# Substitutions in a minibinder against a bacterial DUF5615 protein

The target is a bacterial protein containing a DUF5615 domain, and the sequence used here may be just one domain of it. The site spans an exposed strand edge near its C-terminus, a neighboring helix and nearby loops. The 66-residue binder meets it with one strand and two helices.

Target sequence: MKLLLDQNLSHKLIAILESEYPGSRHVRDLQLSRADDDTVWDFAAKNGFAIVSKDADFLNRSLLKWHPPKVIQLCLGNCTTSRIREVLLKERDAIDDFFSRPEESVLILE

Starting binder: QKRLIIKIPKSPEEYFRNILEVMRRLLRRSKGDGEDRRRRRRRRRREFKKYLEIFREKFDELELAQ

In silico complex, binder last:
Amino acid sequence: MKLLLDQNLSHKLIAILESEYPGSRHVRDLQLSRADDDTVWDFAAKNGFAIVSKDADFLNRSLLKWHPPKVIQLCLGNCTTSRIREVLLKERDAIDDFFSRPEESVLILE
Amino acid sequence: QKRLIIKIPKSPEEYFRNILEVMRRLLRRSKGDGEDRRRRRRRRRREFKKYLEIFREKFDELELAQ
């Protein structure tokens, strides 16, 4: 179960998430920071990532196209990287269940 | 602590219900920004229109596929 972190999330999360989400990448680490959403979407689908983002662009794309890739939408308001870490670690089991269910395309976390 | 799952819909009615729930979650988040009331209202209208367009586009696809 691998996460692709969108540009609006800190790339520092990758090291923090390594033990729980091995193989996770940030778009910056893949030279995708300036890529359009279609490119990021297709890369995630091809390589088995779920996209994690704070803005609704990939959520909206999933409402039209559905997975793959799956989308994890963060709706945490003004939040720190520490809060995002806390949520992703706390919700590990729920995210695992989400990945395992082919009918589920978007997970919104508040 | 709160979660919402959006599933691939089996009907246009289920899809509409998904769109409404997404709008409620995203618009509720906007209240906490300290944004003035007029600016917040304008943004909500733009976002609402965006989701109506998504629904209309997908609804047309579902009707044509039938």
């Amino acid at each position: 179960m691998k996460l692709l972190l969108d540009q609006n999330l800190s790339h520092k999360l990758i090291a923090i998430l390594e033990s729980e989400y091995p193989g996770s990448r940030h778009v910056r680490d893949l030279q995708l920071s300036r890529a359009d959403d279609d490119t990021v979407w297709d890369f995630a689908a091809k390589n088995g990532f779920a996209i994690v983002s704070k803005d609704a662009d990939f959520l909206n794309r999933s409402l039209l196209k559905w997975h793959p890739p799956k989308v994890i939408q963060l709706c945490l308001g003004n939040c720190t990287t520490s809060r995002i870490r806390e949520v992703l670690l706390k919700e590990r089991d729920a995210i695992d269940d989400f990945f395992s269910r082919p009918e589920e395309s978007v997970l919104i976390l508040e | 602590q709160k979660r919402l799952i959006i599933k691939i819909p089996k009907s246009p009615e289920e899809y509409f219900r998904n769109i409404l729930e997404v709008m409620r979650r995203l618009l509720r988040r906007s209240k906490g920004d300290g944004e003035d009331r007029r600016r917040r209202r304008r943004r909500r209208r733009r976002e609402f229109k965006k989701y109506l367009e998504i629904f209309r586009e997908k609804f047309d696809e579902l009707e044509l596929a039938q």

All structures and binding outcomes here are computed, and none comes from an experiment. Each mutant is built on and compared with the baseline, the best design so far. Residues belong to the binder unless marked as the target's.

## Arg3Ser and Ile6Gly

This mutant has serine in place of Arg3 and glycine in place of Ile6. Loop residue Arg3 touches target Ala94 and forms a salt bridge with target Glu91. Strand residue Ile6 packs against target Trp66 and Val106, and its backbone hydrogen-bonds to target Ser105 and Val106.

Predicted affinity comes out far behind the baseline, and no reliable pose emerges. Glycine removes a hydrophobic side chain and favors strands poorly, a plausible cause, though the two substitutions are not separated here.

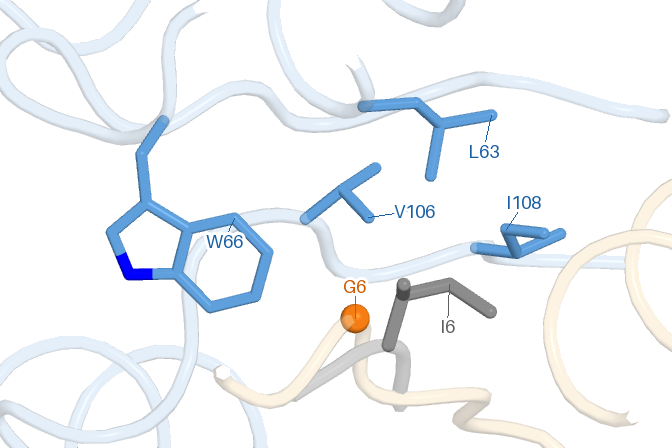
Glycine in place of Ile6 near target Trp66 and Val106, with the old side chain gray, the new residue orange and the target's residues blue. Throughout, dashed lines are the polar contacts of just the one model drawn; the description keeps to bonds found in a majority of the models.

## Arg25Ala and Lys58Tyr

Here alanine stands in place of Arg25, which forms a salt bridge from the first helix to target Glu110. Tyrosine stands in place of Lys58, which hydrogen-bonds from the second helix to the backbone of target Leu64.

The computed affinity is higher, and this mutant becomes the baseline. Ala25 rests against target Ile108, Tyr58 only grazes target Leu64, and Val22 gains contact with target Leu63. A small side chain may let the first helix settle closer, but either substitution could be responsible.

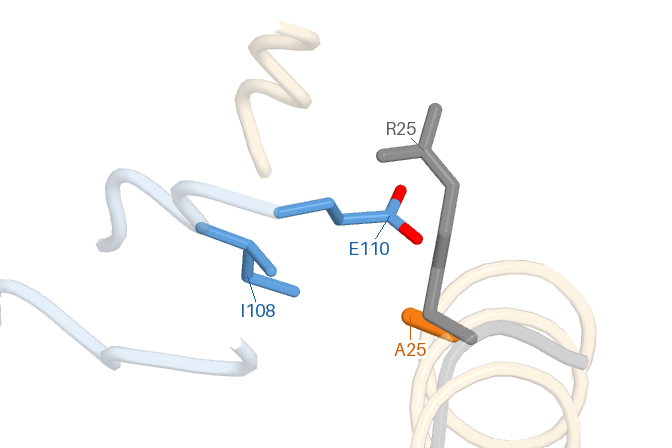
Alanine in place of Arg25, with target Ile108 and Glu110.

## Ile6Phe

This mutant puts phenylalanine in place of Ile6, the strand residue lying against target Trp66 and Val106.

The substitution is predicted to weaken binding and is dropped. Phe6 keeps the backbone hydrogen bonds and the contact with target Val106, but loses target Trp66. The flat ring probably fits this space less well than branched isoleucine, although both are hydrophobic.

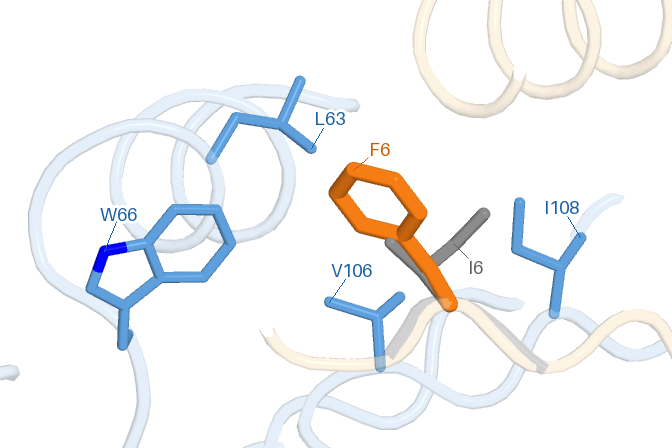
Phenylalanine in place of Ile6, with target Trp66 and Val106.

## Leu26Arg

In the first helix, arginine goes in place of Leu26, which touches target Ala56.

Modelled binding is enhanced, and Arg26 joins the baseline. It touches target Leu59 as well as Ala56. Arginine's long aliphatic stem may cover hydrophobic surface while its charged tip stays in water.

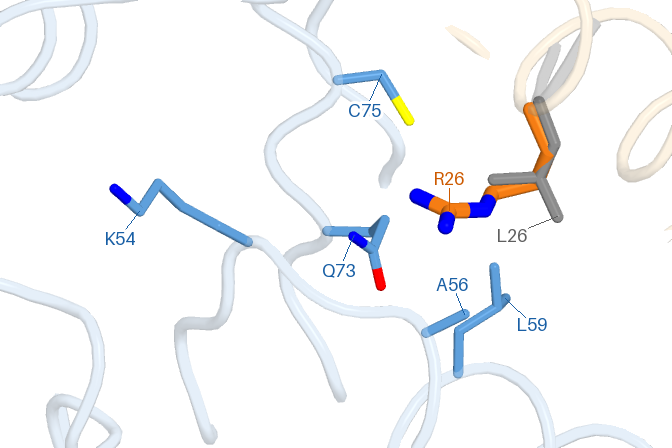
Arginine in place of Leu26, with target Ala56 and Leu59.

## Lys2Phe, Ile19Val and Ala25Lys

This mutant carries phenylalanine in place of Lys2, valine in place of Ile19 and lysine in place of Ala25. Lys2 touches target Glu110 and shares a backbone hydrogen bond with it, Ile19 brushes target Leu63, and Ala25 meets target Ile108.

Together they make for a far worse predicted binder and are discarded. Phe2 keeps the old contacts, and Val19 packs against target Leu63, which Tyr51 loses. Lys25 trades target Ile108 for a salt bridge to target Glu110. That fits a preference for a small residue at 25, without proving it.

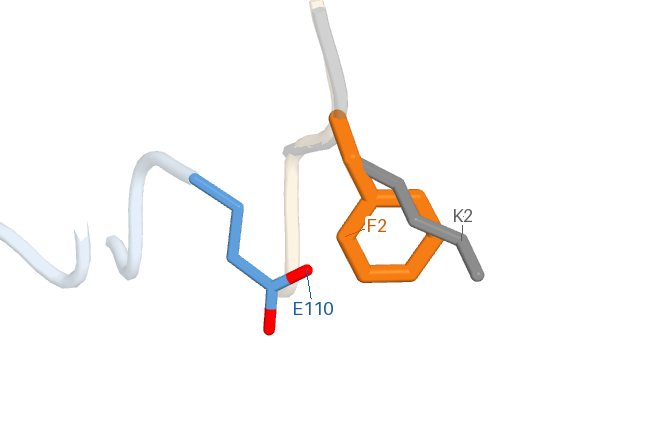
Phenylalanine in place of Lys2, with target Glu110.

## Arg3Pro

Here proline stands in place of Arg3, which pairs with target Glu91 and touches target Ala94.

Predicted affinity comes out about even, so the baseline stays. Pro3 lies against target Glu91 and Leu109, while Gln1 takes over from Lys2 in touching target Glu110. The salt bridge appears dispensable, perhaps because exposed ion pairs gain little over contact with water.

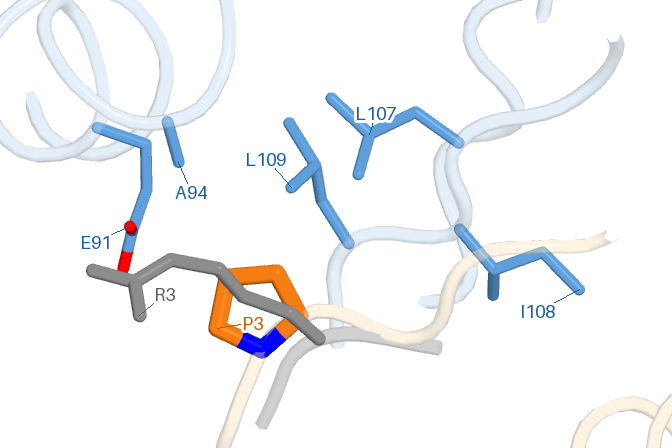
Proline in place of Arg3, with target Glu91, Ala94 and Leu109.

## Ile6Ala

This mutant has only alanine in place of Ile6, the residue packed against target Trp66 and Val106.

The computed affinity is far lower, with no dependable pose, and Ile6 stays. Alanine can still make backbone hydrogen bonds, so the strand probably also needs isoleucine's hydrophobic bulk and its preference for an extended backbone.

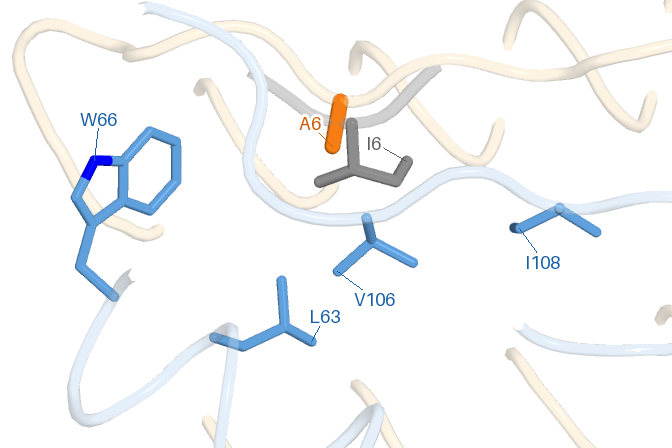
Alanine in place of Ile6, with target Trp66 and Val106.

## Ile8Asn and Pro9Met

Just after the strand, asparagine goes in place of Ile8 and methionine in place of Pro9. Both original residues touch target Trp66. Ile8 also meets target His67 and makes a backbone hydrogen bond with target Glu103.

The pair is predicted to weaken binding greatly and is rejected. The binder has no convincing placement. A polar side chain beside the target's tryptophan, a loop loosened by losing proline, or both could explain this.

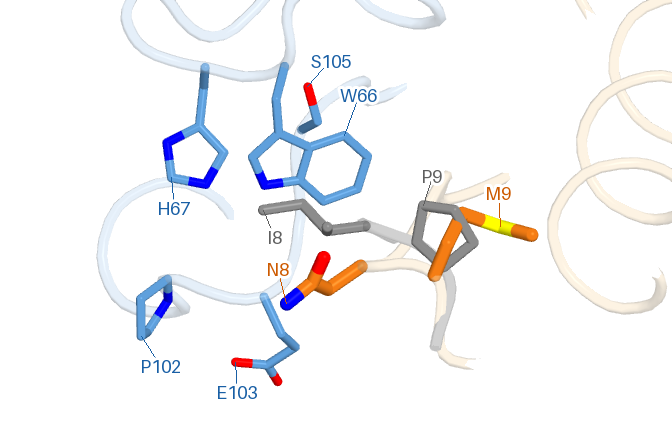
Asparagine in place of Ile8 and methionine in place of Pro9, with target Trp66, His67 and Glu103.

## Asp33His and Ile54His

This mutant has histidine in place of both Asp33 and Ile54. Loop residue Asp33 hydrogen-bonds to the backbone of target Asn78, and Ile54, in the second helix, packs against target Asn60 and Leu64.

Modelled binding is sharply diminished, so neither is kept. His33 makes no lasting contact, His54 retains only target Leu64, and Tyr15 loses its packing against target Leu63. The lost hydrogen bond or a poorer fit between the helices may be to blame.

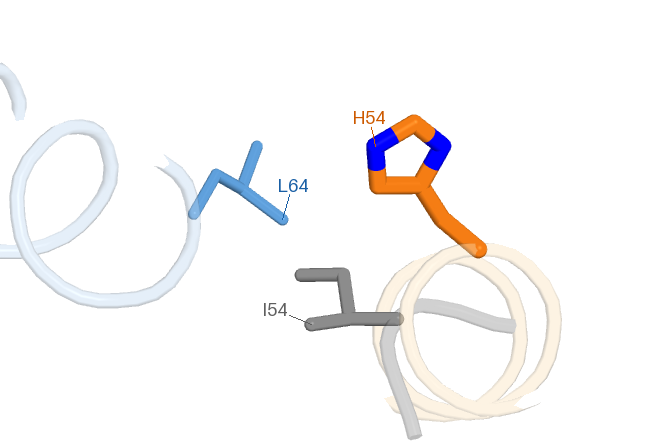
Histidine in place of Ile54 near target Leu64, with the old binder laid onto the new pose.

## Leu4Ala and Lys50Ser

Here alanine stands in place of Leu4, which meets target Ile108 through both packing and a backbone hydrogen bond. Serine stands in place of Lys50, which grazes target Asn60.

The result is a worse predicted binder, and the baseline holds. Ala4 keeps both kinds of contact, while Ser50 has no steady partner. Arg24 gains a salt bridge to target Glu110, but like-charged Glu21 also comes close to it. Reduced hydrophobic bulk at position 4 is a plausible but unisolated cause.

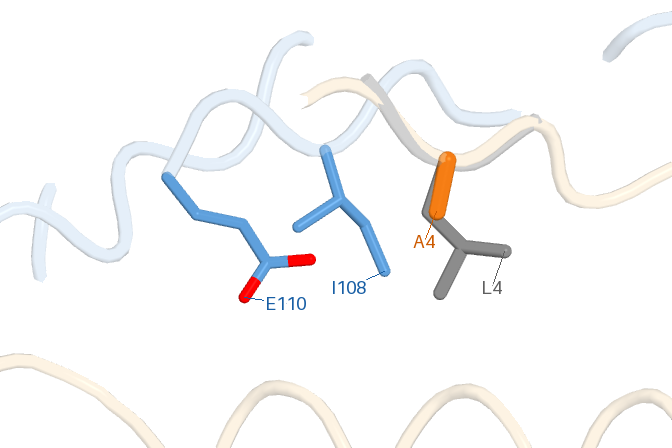
Alanine in place of Leu4, with target Ile108 and Glu110.

## Arg3Ala and Arg26Val

This mutant has alanine in place of Arg3, the partner of target Glu91 and Ala94, and valine in place of Arg26, which touches target Ala56 and Leu59.

Predicted affinity comes out roughly level, and neither is adopted. Ala3 skims target Leu107, Ile108 and Leu109, and Val26 touches only target Ala56. Neither arginine seems essential, so the contacts do not fully explain Arg26's earlier advantage over leucine.

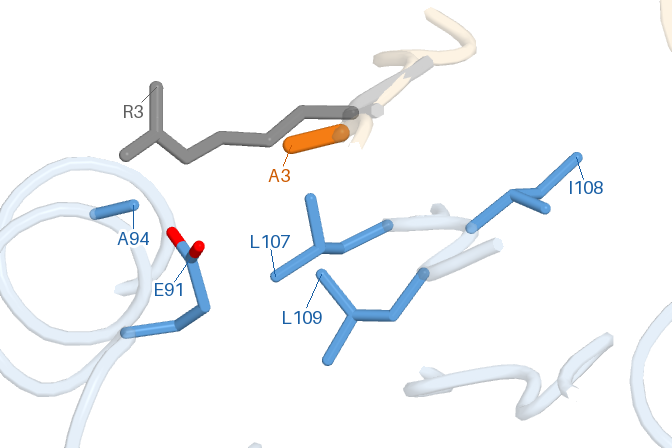
Alanine in place of Arg3, with target Glu91, Ala94 and Leu109.

## Gln1Asn

At the N-terminus, asparagine goes in place of Gln1, which only brushes target Arg83, Lys90, Glu91 and Glu110.

The computed affinity is about the same, and Gln1 stays. Asn1 hydrogen-bonds to target Arg83, but such a bond at a presumably mobile chain end may be worth little.

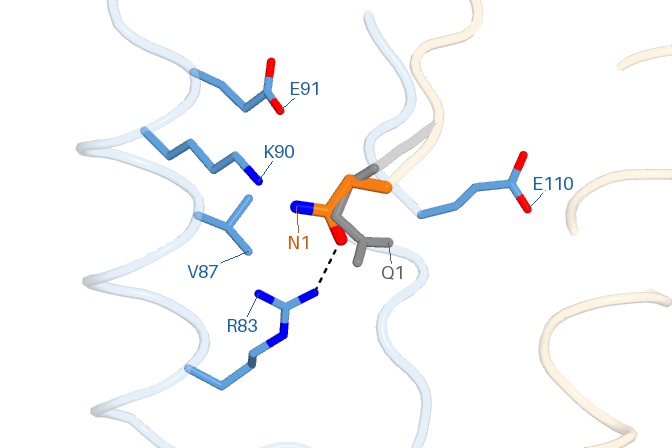
Asparagine in place of Gln1, with target Arg83, Glu91 and Glu110.

## Lys2Met, Glu57Pro and Glu61Asp

This mutant carries methionine in place of Lys2, proline in place of Glu57 and aspartate in place of Glu61. Lys2 contacts target Glu110. In the second helix, Glu57 packs against target Leu64 and Glu61 grazes it.

The set is predicted to weaken binding severely and is dropped. Met2 preserves the old contacts, but Pro57 and Asp61 lose theirs, and Tyr15 no longer packs against target Leu63. Proline lacks the amide hydrogen a helix needs, making it the likeliest suspect.

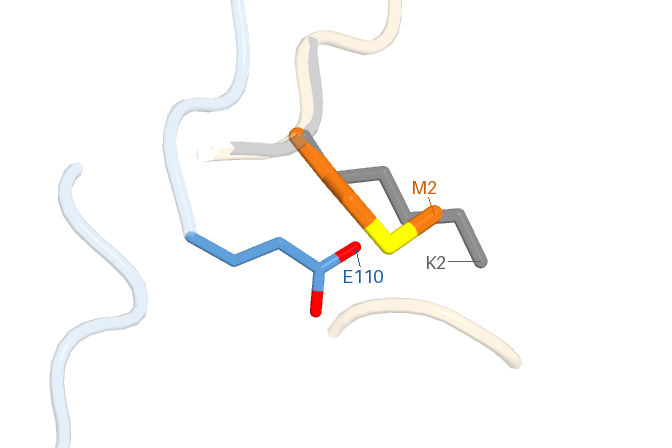
Methionine in place of Lys2, with target Glu110.

## Arg3Pro, Lys31Asp and Glu47Leu

Here proline stands in place of Arg3, aspartate in place of Lys31 and leucine in place of Glu47. Arg3 contacts target Glu91 and Ala94, while the two helix residues have no steady target partner.

Modelled binding is enhanced, and all three enter the baseline. Pro3 again meets target Glu91 and Leu109, and Gln1 replaces Lys2 against target Glu110. Asp31 and Leu47 stay clear of the target. Proline alone makes little difference, so the other substitutions probably contribute, perhaps through the binder's own fold. The contacts do not explain the gain.

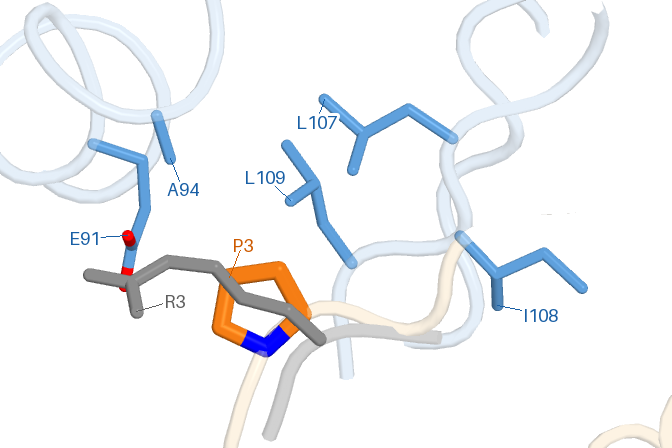
Proline in place of Arg3, with target Glu91, Ala94 and Leu109.

## Gln1Asn, Ile5Val and Lys7Ser

This mutant has asparagine in place of Gln1, valine in place of Ile5 and serine in place of Lys7. Gln1 touches target Glu110, Ile5 touches target Glu104 and Leu107, and Lys7 touches target Glu103 and Glu104.

These make for an essentially unchanged predicted binder and are not carried forward. Asn1 adds a hydrogen bond to target Glu110, Val5 keeps only target Glu104, and Ser7 only target Glu103. This face of the strand seems more tolerant of shortening than the face bearing Ile6.

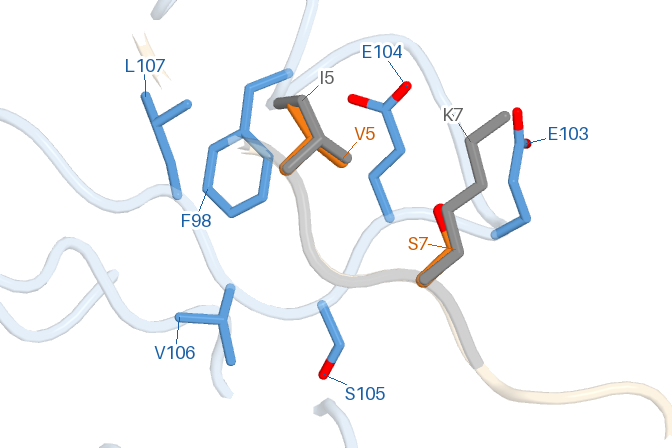
Serine in place of Lys7 and valine in place of Ile5, with target Glu103, Glu104 and Leu107.

## Tyr51Phe

In the second helix, phenylalanine goes in place of Tyr51, which hydrogen-bonds to target Asn60 and packs against both it and target Leu63.

Predicted affinity comes out behind, and tyrosine stays. Phe51 only grazes those two residues, and Arg26 loses target Ala56, although Ile19, Val22 and Lys50 gain contacts. Only a hydroxyl is removed, so its hydrogen bond probably helps seat the ring.

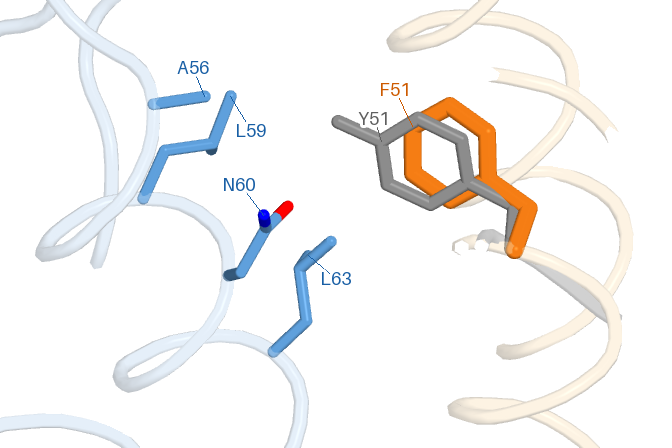
Phenylalanine in place of Tyr51, with target Asn60 and Leu63.

## Arg29Ala and Phe48Tyr

Here alanine stands in place of Arg29, which lies along target Cys75, Leu76 and Gly77. Tyrosine stands in place of Phe48, which has no steady target contact.

The computed affinity is much the same, so the baseline remains. Ala29 retains only target Cys75, and Tyr48 stays off the interface. Broad coverage of this target loop appears to add little.

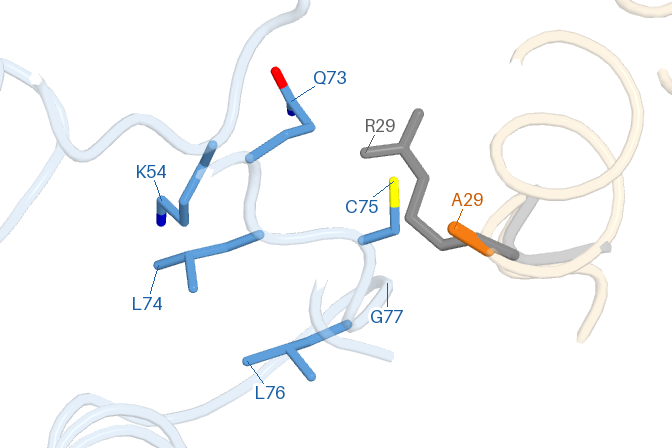
Alanine in place of Arg29, with target Cys75, Leu76 and Gly77.

## Pro3Ala, Leu4Asp and Ile6Val

This mutant carries alanine in place of Pro3, aspartate in place of Leu4 and valine in place of Ile6. Pro3 touches target Glu91 and Leu109. Leu4 and Ile6 pair with the target's strand, covering its Ile108, Val106 and nearby Trp66.

The combination is predicted to weaken binding drastically, leaves no trustworthy pose and is rejected. Alanine is tolerated at position 3 in an earlier mutant, so suspicion falls on placing a charge against target Ile108, shortening residue 6, or both.

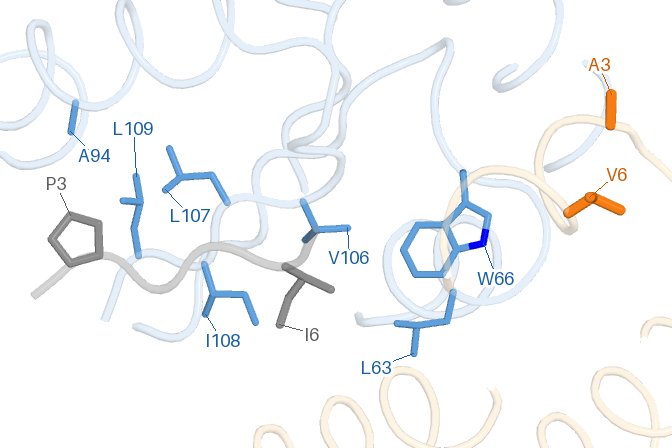
Valine in place of Ile6 and alanine in place of Pro3 near target Trp66, Val106 and Leu109, with the mutant laid onto the earlier design's pose.

## Lys7Ser and Tyr51Phe

Here serine stands in place of Lys7, which touches target Glu103 and Glu104. Phenylalanine stands in place of Tyr51, the partner of target Asn60 and Leu63.

Modelled binding is greatly diminished, and neither is kept. Ser7 retains only target Glu103, and Phe51 merely brushes target Leu63. The drop exceeds that for Phe51 alone, suggesting that Lys7 matters more once the hydrogen bond to target Asn60 is gone.

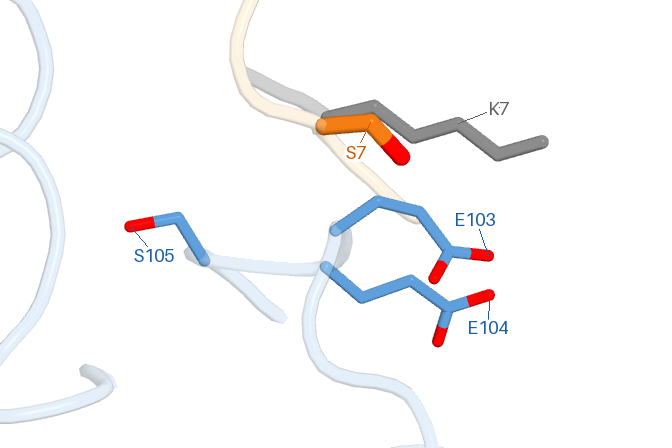
Serine in place of Lys7, with target Glu103 and Glu104.

## The resulting design

The best design overall carries Pro3, Ala25, Arg26, Asp31, Leu47 and Tyr58. It is predicted to bind far better than the starting binder, with a confidently modelled interface.

Final binder: QKPLIIKIPKSPEEYFRNILEVMRARLRRSDGDGEDRRRRRRRRRRLFKKYLEIFREYFDELELAQ

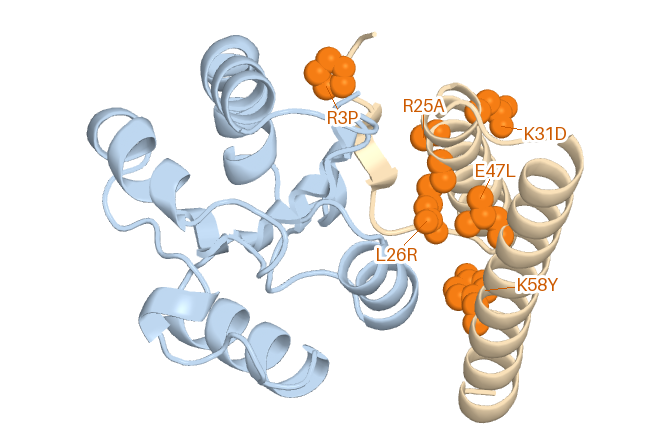
The whole final complex, with the target pale blue, the binder pale orange and side chains that differ from the start as orange spheres.

## What this target wants from a binder

The predictions favor a strand paired with the target's edge from Ser105 to Ile108, with hydrophobic side chains over target Trp66, Val106 and Ile108. Isoleucine at position 6 has the clearest support, since both alanine and phenylalanine fare worse. Leu4, Ile8 and Pro9 also look worth keeping, though they are changed only in combinations.

Against the target's helix, the predictions favor tyrosine at 51, with its hydroxyl bonded to target Asn60. Tyr15, Val22 and Ile54 supply further packing around target Leu59, Leu63 and Leu64. A small residue seems to suit position 25, and arginine is preferred to leucine at 26, where valine may also serve.

Positions 1, 3, 5 and 29 appear forgiving, and salt bridges to target Glu91 or Glu110 bring no evident benefit. The predictions argue against shrinking the strand's hydrophobic face, placing polar or charged groups on it, putting proline within the second helix, or removing the Tyr51 hydroxyl, especially while also shortening Lys7.